# Mutations in an antibody Fv designed against a Mycolicibacterium fortuitum ester cyclase

A glutamine stands out in the site addressed on the ester cyclase of Mycolicibacterium fortuitum: it sits on a strand and offers hydrogen bonds, in contrast to the site's nonpolar helical methionines. All structures and changes in binding described here are computed rather than measured.

Target sequence: MPPKVVDWMSSFMRAFPDMQHRPFQILADDDQAAFLIEITGNHTGSLALSDGNVLPPTGRALKLTISEFWKFTEGKVSEYRVIYDRIEFLAQIGIDAVPAAQ

Starting Fv: VH: QVQLQQSGAELVRPGTSVKVSCKASGYTFTSYNMEWIKQRPGQGLEWIGVIKPGFDDTNYNEKFRVKATLTADKSSSTAYMQLSSLTSDDSAVYFCARSIFDYWGQGTLVTVSA VL: DIVMTQAAPSVPVTPGESVSISCRSSKSLLTPFGFSQLFWFLQRPGQSPQVLIYRASERASGVPDRFSGSGSGTAFTLRISRVEAEDVGVYYCMQNLYGQGTFGSGTRLEIK

This is the structural model for those sequences.
Amino acid sequence: MPPKVVDWMSSFMRAFPDMQHRPFQILADDDQAAFLIEITGNHTGSLALSDGNVLPPTGRALKLTISEFWKFTEGKVSEYRVIYDRIEFLAQIGIDAVPAAQ
Amino acid sequence: QVQLQQSGAELVRPGTSVKVSCKASGYTFTSYNMEWIKQRPGQGLEWIGVIKPGFDDTNYNEKFRVKATLTADKSSSTAYMQLSSLTSDDSAVYFCARSIFDYWGQGTLVTVSA
Amino acid sequence: DIVMTQAAPSVPVTPGESVSISCRSSKSLLTPFGFSQLFWFLQRPGQSPQVLIYRASERASGVPDRFSGSGSGTAFTLRISRVEAEDVGVYYCMQNLYGQGTFGSGTRLEIK
């Protein structure tokens, strides 16, 4: 896995230590795979955000559908992409996605 | 301090039901799932199922789907497991454990005796 | 159902030496996140089980570094270096990858 992807995924897994993955659609070719996955977990760990801020645990439940693409080169993951609804994610953990008026 | 306190030992007759409790303290009950595990005397561990108060959801090992019913009372921070139609095969110690198994109850011995 | 197999029902060890305990799964435990959803537990005589290892290789809080987990996919190993008398008990592997938990049959660690 590329190092930045591993760092981001590790942060997410630390935030949701009981996270479960339930793939419900899988398409694969010789060197690629695509997934639709239901992710569930409780927000009981700290979450590092992309802006450098750390969100403390909220205790809220998360149930989110994500899509992932994996590409393999010489038997190793050479590309990993994840697409998910960030507004829905933030809303579920209690974060207002609409910026505060200042 | 996190603590899971289970109800006391039960001696019951075949064909009846029993309800085991697991009272949680020291953390927010709805922020964690509760797992239930069976261990017969001198035997290994069997996963019964999980109740997820934050999701209002329950998932069972198919082997126990008819035998066990998992419930929770959020107001008392207590998880329950009811075992129905008891037989001698149900005689065991039953544990509750918080997700991710970092804290366990002390176990409840259930003995089914004719 | 994912079957968890611990082939050795017991393993003798001399205190101070190292031992390895094996666990195999009937299906890959690898998640799309690149980790394997496998736990290791110790149950000491007369006690509740305690978690030692998460995600095949991550030590739980308070677990000494002489315990280490390795492996991925379908084959896993718990290694205990410098075994102490308090390490006596039964070791279980367990998976809950798709929300359906299963335990291995257990491996008892015995002091020679």

Numbering is sequential along each chain. Antibody residues are marked VH or VL, and unmarked residues belong to the target. At the start, VL CDR3 hydrogen-bonds to the glutamine, Q20, while VL CDR1 covers M9, M13 and H21. The VH loops meet P17, D18 and the stretches around N42 and G59. Each trial mutates the incumbent, the best design so far, and is compared with it.

Trial 1. VL F33P is predicted to boost binding and is carried forward. The CDR1 phenylalanine lies against M9, F12, M13, M19 and I66, whereas proline meets M9 and H21, and VL F35 now reaches M9 as well. Since the smaller residue covers less of the target, the benefit may come from proline restraining the loop.

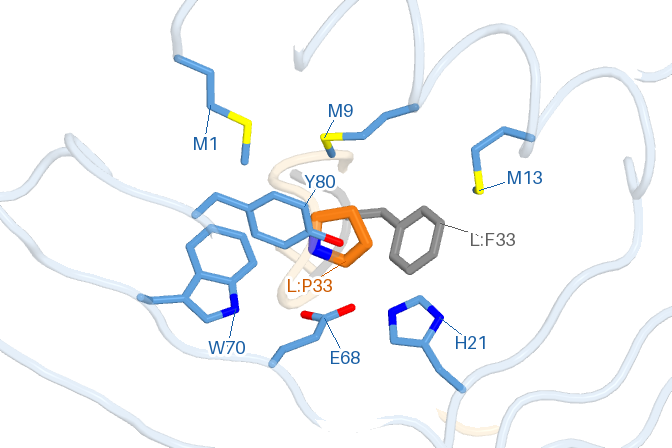
VL F33P, with the old side chain gray, the new one orange, and target residues including M9, M13 and H21 blue. These views use one predicted model apiece and draw its polar contacts as dashes; only those that persist from model to model count as bonds in the text.

Trial 2. VH I100V + VL P33T is far less likely to bind, by the model. In the incumbent, VH I100 of CDR3 rests on P17 and D18, and VL P33 on M9 and H21. The variant cannot be placed reliably, and neither mutation can be singled out.

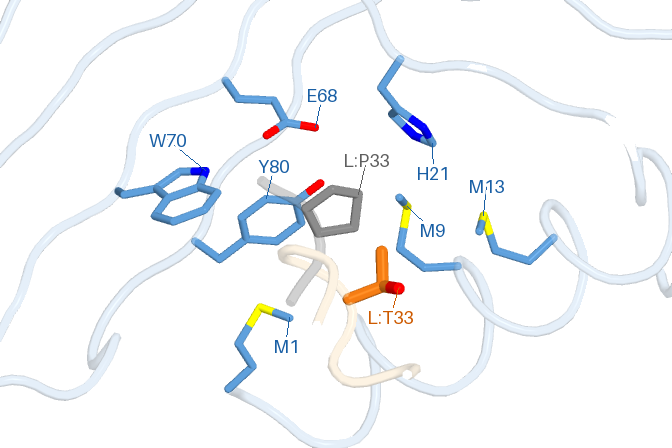
VL P33T with target M9, M13 and H21.

Trial 3. VL P32F + VL G99Q is predicted to boost binding and becomes the incumbent. VL position 32 trades H21, I37 and W70 for M9, M13 and Y80, plausible partners for an aromatic ring. In CDR3, VL Q99 loses glycine's backbone hydrogen bond to Q20, while VL N96 gains a bond to that residue. The new packing may drive the improvement, but the mutations are not tested separately.

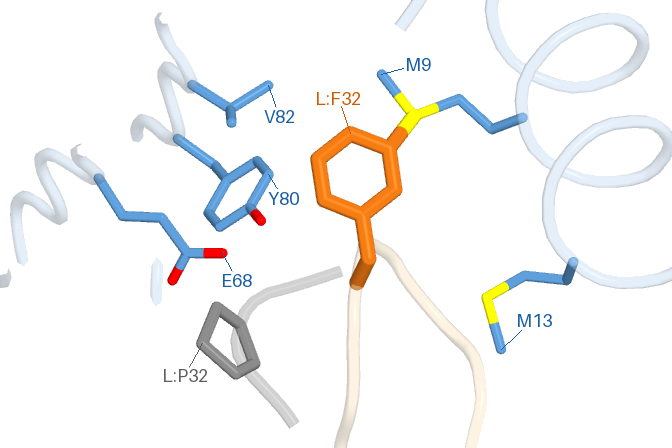
VL P32F with target M9, M13 and Y80, the old binder overlaid on the new pose.

Trial 4. VH S31N is predicted to diminish binding sharply. At this CDR1 position, serine and asparagine both touch G59 and hydrogen-bond to its backbone, so the contacts do not explain the loss.

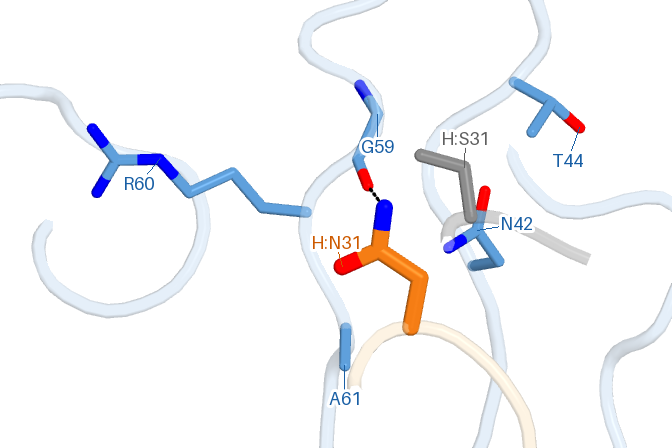
VH S31N with target N42, T44 and G59.

Trial 5. VL P33Y makes the Fv much less likely to bind, by the model. The incumbent's proline sits against M1 and Y80, but tyrosine finds no stable partner. The Fv shifts, parting VL F32 from M9 and breaking a hydrogen bond between VL N96 and Q20. As in trial 1, proline seems to suit this position better than a large aromatic residue.

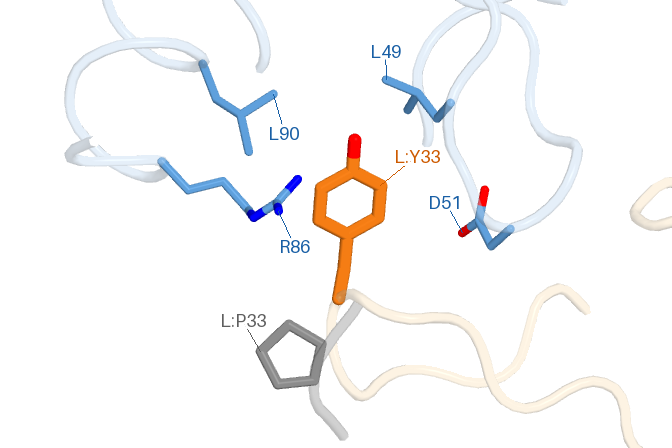
VL P33Y with target L49, D51, R86 and L90, the old binder overlaid on the new pose.

Trial 6. VL L97V leaves predicted binding about the same and is not kept. This CDR3 residue stops packing against H21 but retains their backbone-to-backbone hydrogen bond, suggesting that the leucine side chain adds little.

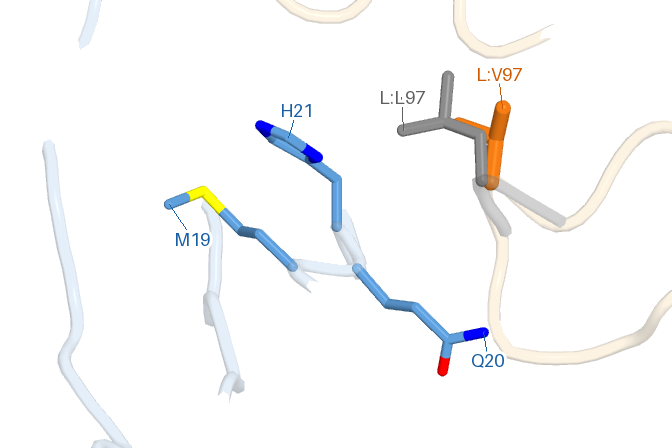
VL L97V with target M19, Q20 and H21.

Trial 7. VL P33Y + VL Y98N is predicted to diminish binding greatly. It replaces the proline lying on M1 and Y80 and a CDR3 tyrosine that only grazes H21, and no dependable pose emerges. Trial 5 suggests that VL P33Y could suffice for the loss.

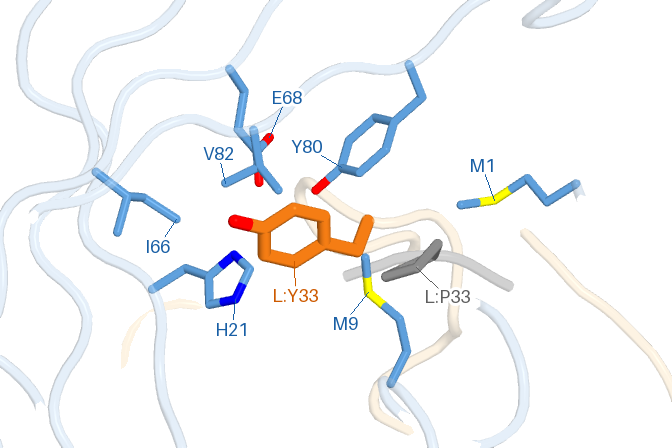
VL P33Y with target M1, M9 and Y80, the variant overlaid on the earlier pose.

Trial 8. With VL T31Y + VL N96R, the Fv is more likely to bind, by the model, and both mutations are kept. In CDR1, tyrosine settles against M13 and H21, which threonine scarcely reaches. In CDR3, arginine keeps the backbone hydrogen bond to Q20 but loses asparagine's side-chain bond. The ring's fuller packing is a plausible cause, although its effect is not isolated.

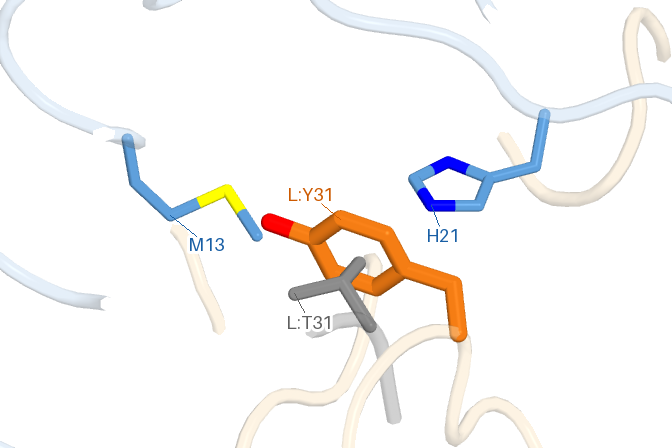
VL T31Y with target M13 and H21.

Trial 9. VH Y32H + VL P33Y is predicted to diminish binding. Histidine preserves the VH CDR1 contact with T44. VL P33, by now nestled among M1, W70, V77 and Y80, gives way to a tyrosine that merely brushes Y80. VL Y31 also leaves M13, and VH S31 loses its hydrogen bond to G59, so the disturbance reaches both chains.

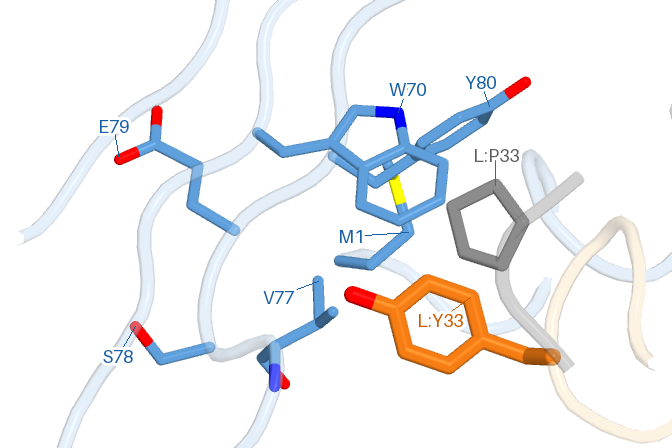
VL P33Y with target M1, W70, V77 and Y80.

Trial 10. VH S31N, applied to the current incumbent, is far less likely to bind, by the model. Serine bonds to the G59 backbone, while the variant has no reliable placement. The outcome matches trial 4, and its cause remains unclear.

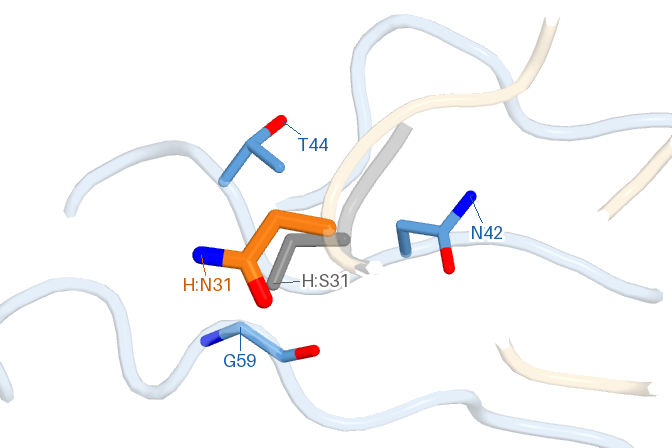
VH S31N with target N42, T44 and G59, the variant overlaid on the earlier pose.

Trial 11. VH S31N + VL Y98N is predicted to diminish binding severely. Besides the serine at G59, it removes a tyrosine now resting on H21 and P23. The new pose is too uncertain to interpret, and VH S31N alone could account for the result.

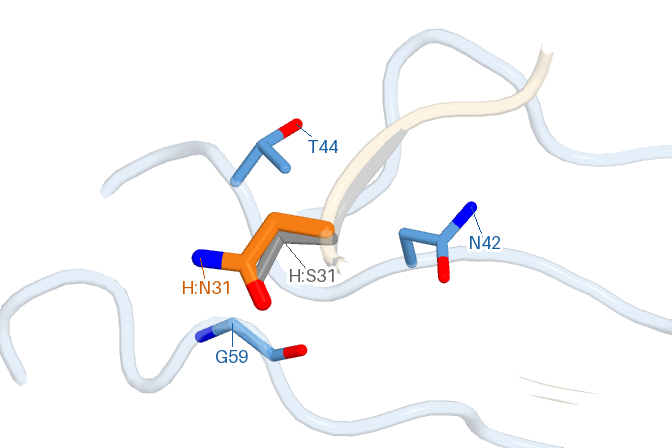
VH S31N beside target N42, T44 and G59, the variant superposed on the earlier pose.

Trial 12. VL P33Y + VL Y98N is much less likely to bind than the current incumbent, by the model. Here VL Y33 contacts M1 and M9 and hydrogen-bonds to Y80, but lacks proline's contacts with W70 and V77. VL N98 only skims H21 and P23, VL F32 leaves M9, and VL Q37 loses its bond to the M19 backbone. The new hydrogen bond apparently cannot offset these losses.

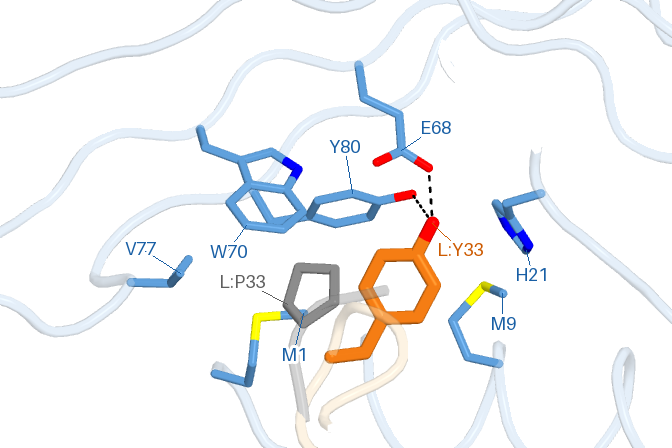
VL P33Y with target M1, M9, W70 and Y80.

Trial 13. VL R55I + VL R96N is predicted to diminish binding greatly. The Fv shifts: VL position 55, in CDR2, moves from M13 to P57, VL position 96 loses Q20, and VH I100 leaves P17. Because earlier incumbents accommodate VL N96, suspicion falls on the shorter, uncharged isoleucine, though it is not tested alone.

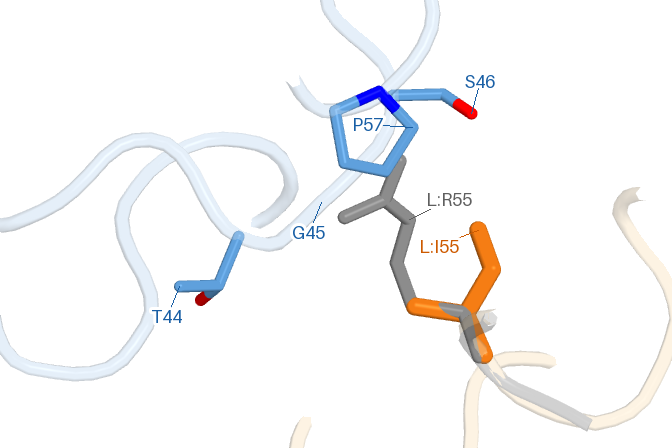
VL R55I with target T44 and P57, the old binder overlaid on the new pose.

Trial 14. VH N33S + VL Q37W leaves the Fv far less likely to bind, by the model. Both original CDR1 residues make hydrogen bonds, VH N33 to N42 and VL Q37 to the M19 backbone. Serine may be too short and tryptophan too bulky for these roles, but there is no trustworthy pose to confirm either idea.

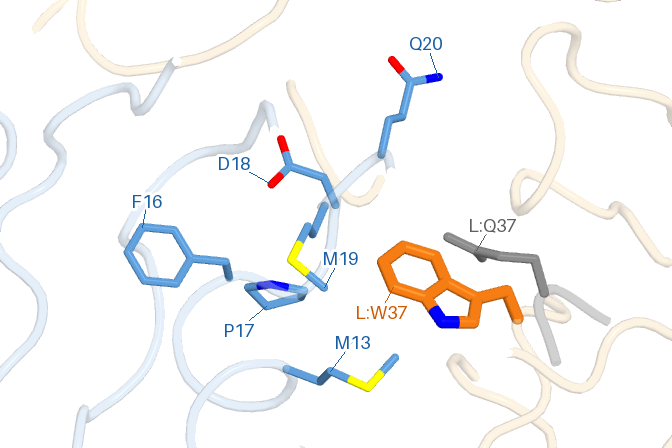
VL Q37W with target D18, M19 and Q20.

Trial 15. VH G54E is predicted to diminish binding. In CDR2, glutamate presses against A61, which glycine hardly meets, and VH D57 gains a salt bridge to K63. However, VH F55 loses T40 and G41. Glycine may permit a loop shape that seats this neighbouring ring.

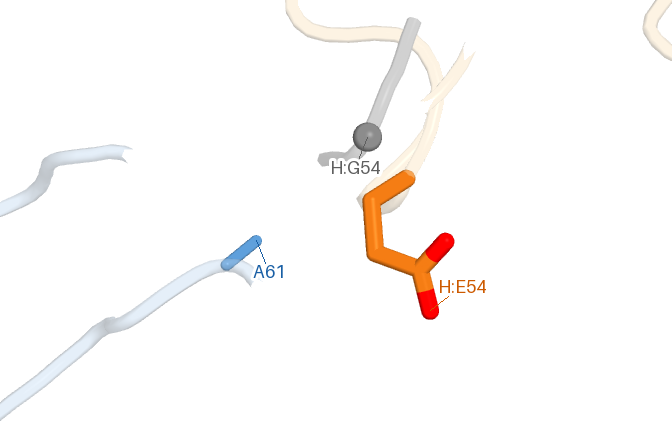
VH G54E with target A61.

Trial 16. VH Y32S + VH N33M is less likely to bind, by the model. Tyrosine's packing against T44 and asparagine's hydrogen bond to N42 give way to glancing contacts around D18 and N42. Serine lacks the ring and methionine lacks the amide, so either could contribute.

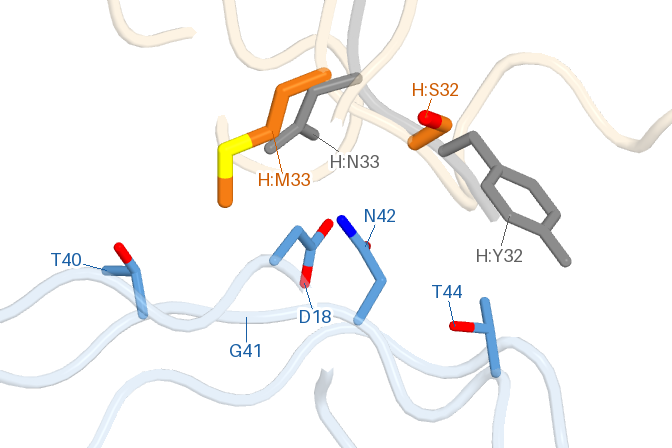
VH Y32S + VH N33M with target D18, N42 and T44.

Trial 17. VL L97V is about as likely to bind as the current incumbent, by the model, and leucine stays. Either residue only brushes Q20, and a new backbone hydrogen bond from VL Y98 to Q20 brings no evident advantage.

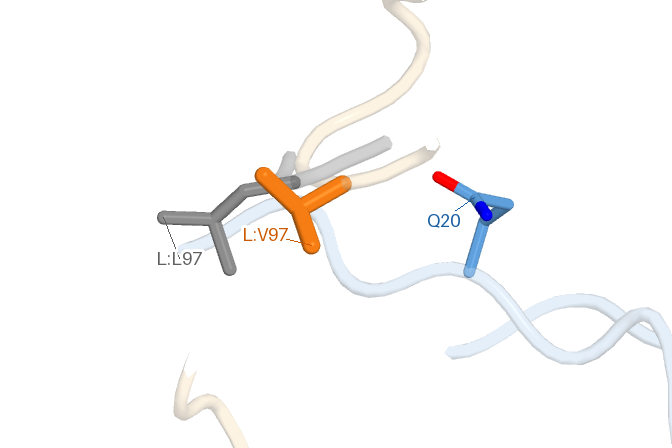
VL L97V with target Q20.

Trial 18. VH S31Y + VH N33L is predicted to diminish binding. Tyrosine bonds to the backbone of T58 instead of G59, and leucine lies against D18 rather than bonding to N42. VH K52 takes up a bond to N42, but VH F55 loses T40, G41 and A61, which may outweigh the new contacts.

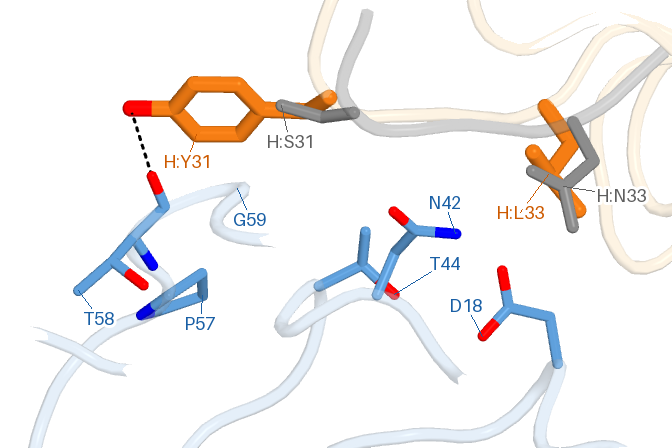
VH S31Y + VH N33L with target D18, N42, T58 and G59.

The best design overall is the incumbent from trial 8, carrying VL T31Y + VL P32F + VL F33P + VL N96R + VL G99Q with VH unchanged. By the model, it is far more likely to bind than the starting Fv, and its interface is predicted with confidence.

Final Fv: VH: QVQLQQSGAELVRPGTSVKVSCKASGYTFTSYNMEWIKQRPGQGLEWIGVIKPGFDDTNYNEKFRVKATLTADKSSSTAYMQLSSLTSDDSAVYFCARSIFDYWGQGTLVTVSA VL: DIVMTQAAPSVPVTPGESVSISCRSSKSLLYFPGFSQLFWFLQRPGQSPQVLIYRASERASGVPDRFSGSGSGTAFTLRISRVEAEDVGVYYCMQRLYQQGTFGSGTRLEIK

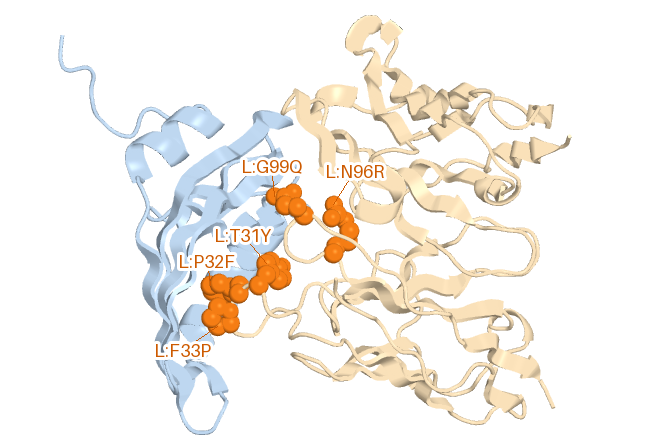
The final complex, with the target pale blue, the Fv pale orange, and side chains that differ from the start as orange spheres.

Against this target, the predictions favor a VL CDR1 that combines aromatic rings with a compact proline. VL Y31 covers M13 and H21, VL F32 covers M9, M13 and Y80, and VL P33 fits among M1, W70, V77 and Y80. Only the proline's benefit is shown in isolation. Along the neighbouring stretch, the favored design bonds to Q20 through the backbones of VL R96 and VL Q99, bonds to the M19 backbone through the amide of VL Q37, and lays VL Y98 on H21 and P23. VL R55 adds a long side chain against M13, while VL position 97 accepts leucine or valine.

In VH, the predictions favor the starting arrangement: polar VH S31 and VH N33 bonding to G59 and N42, aromatic VH Y32 on T44, aliphatic VH I100 on P17 and D18, and VH G54 beside a VH F55 ring seated on T40, G41, A61 and L62. They argue against phenylalanine or tyrosine at VL position 33, asparagine at VH position 31, glutamate at VH position 54, and new polar contacts that come at the cost of packing by VL F32 or VH F55.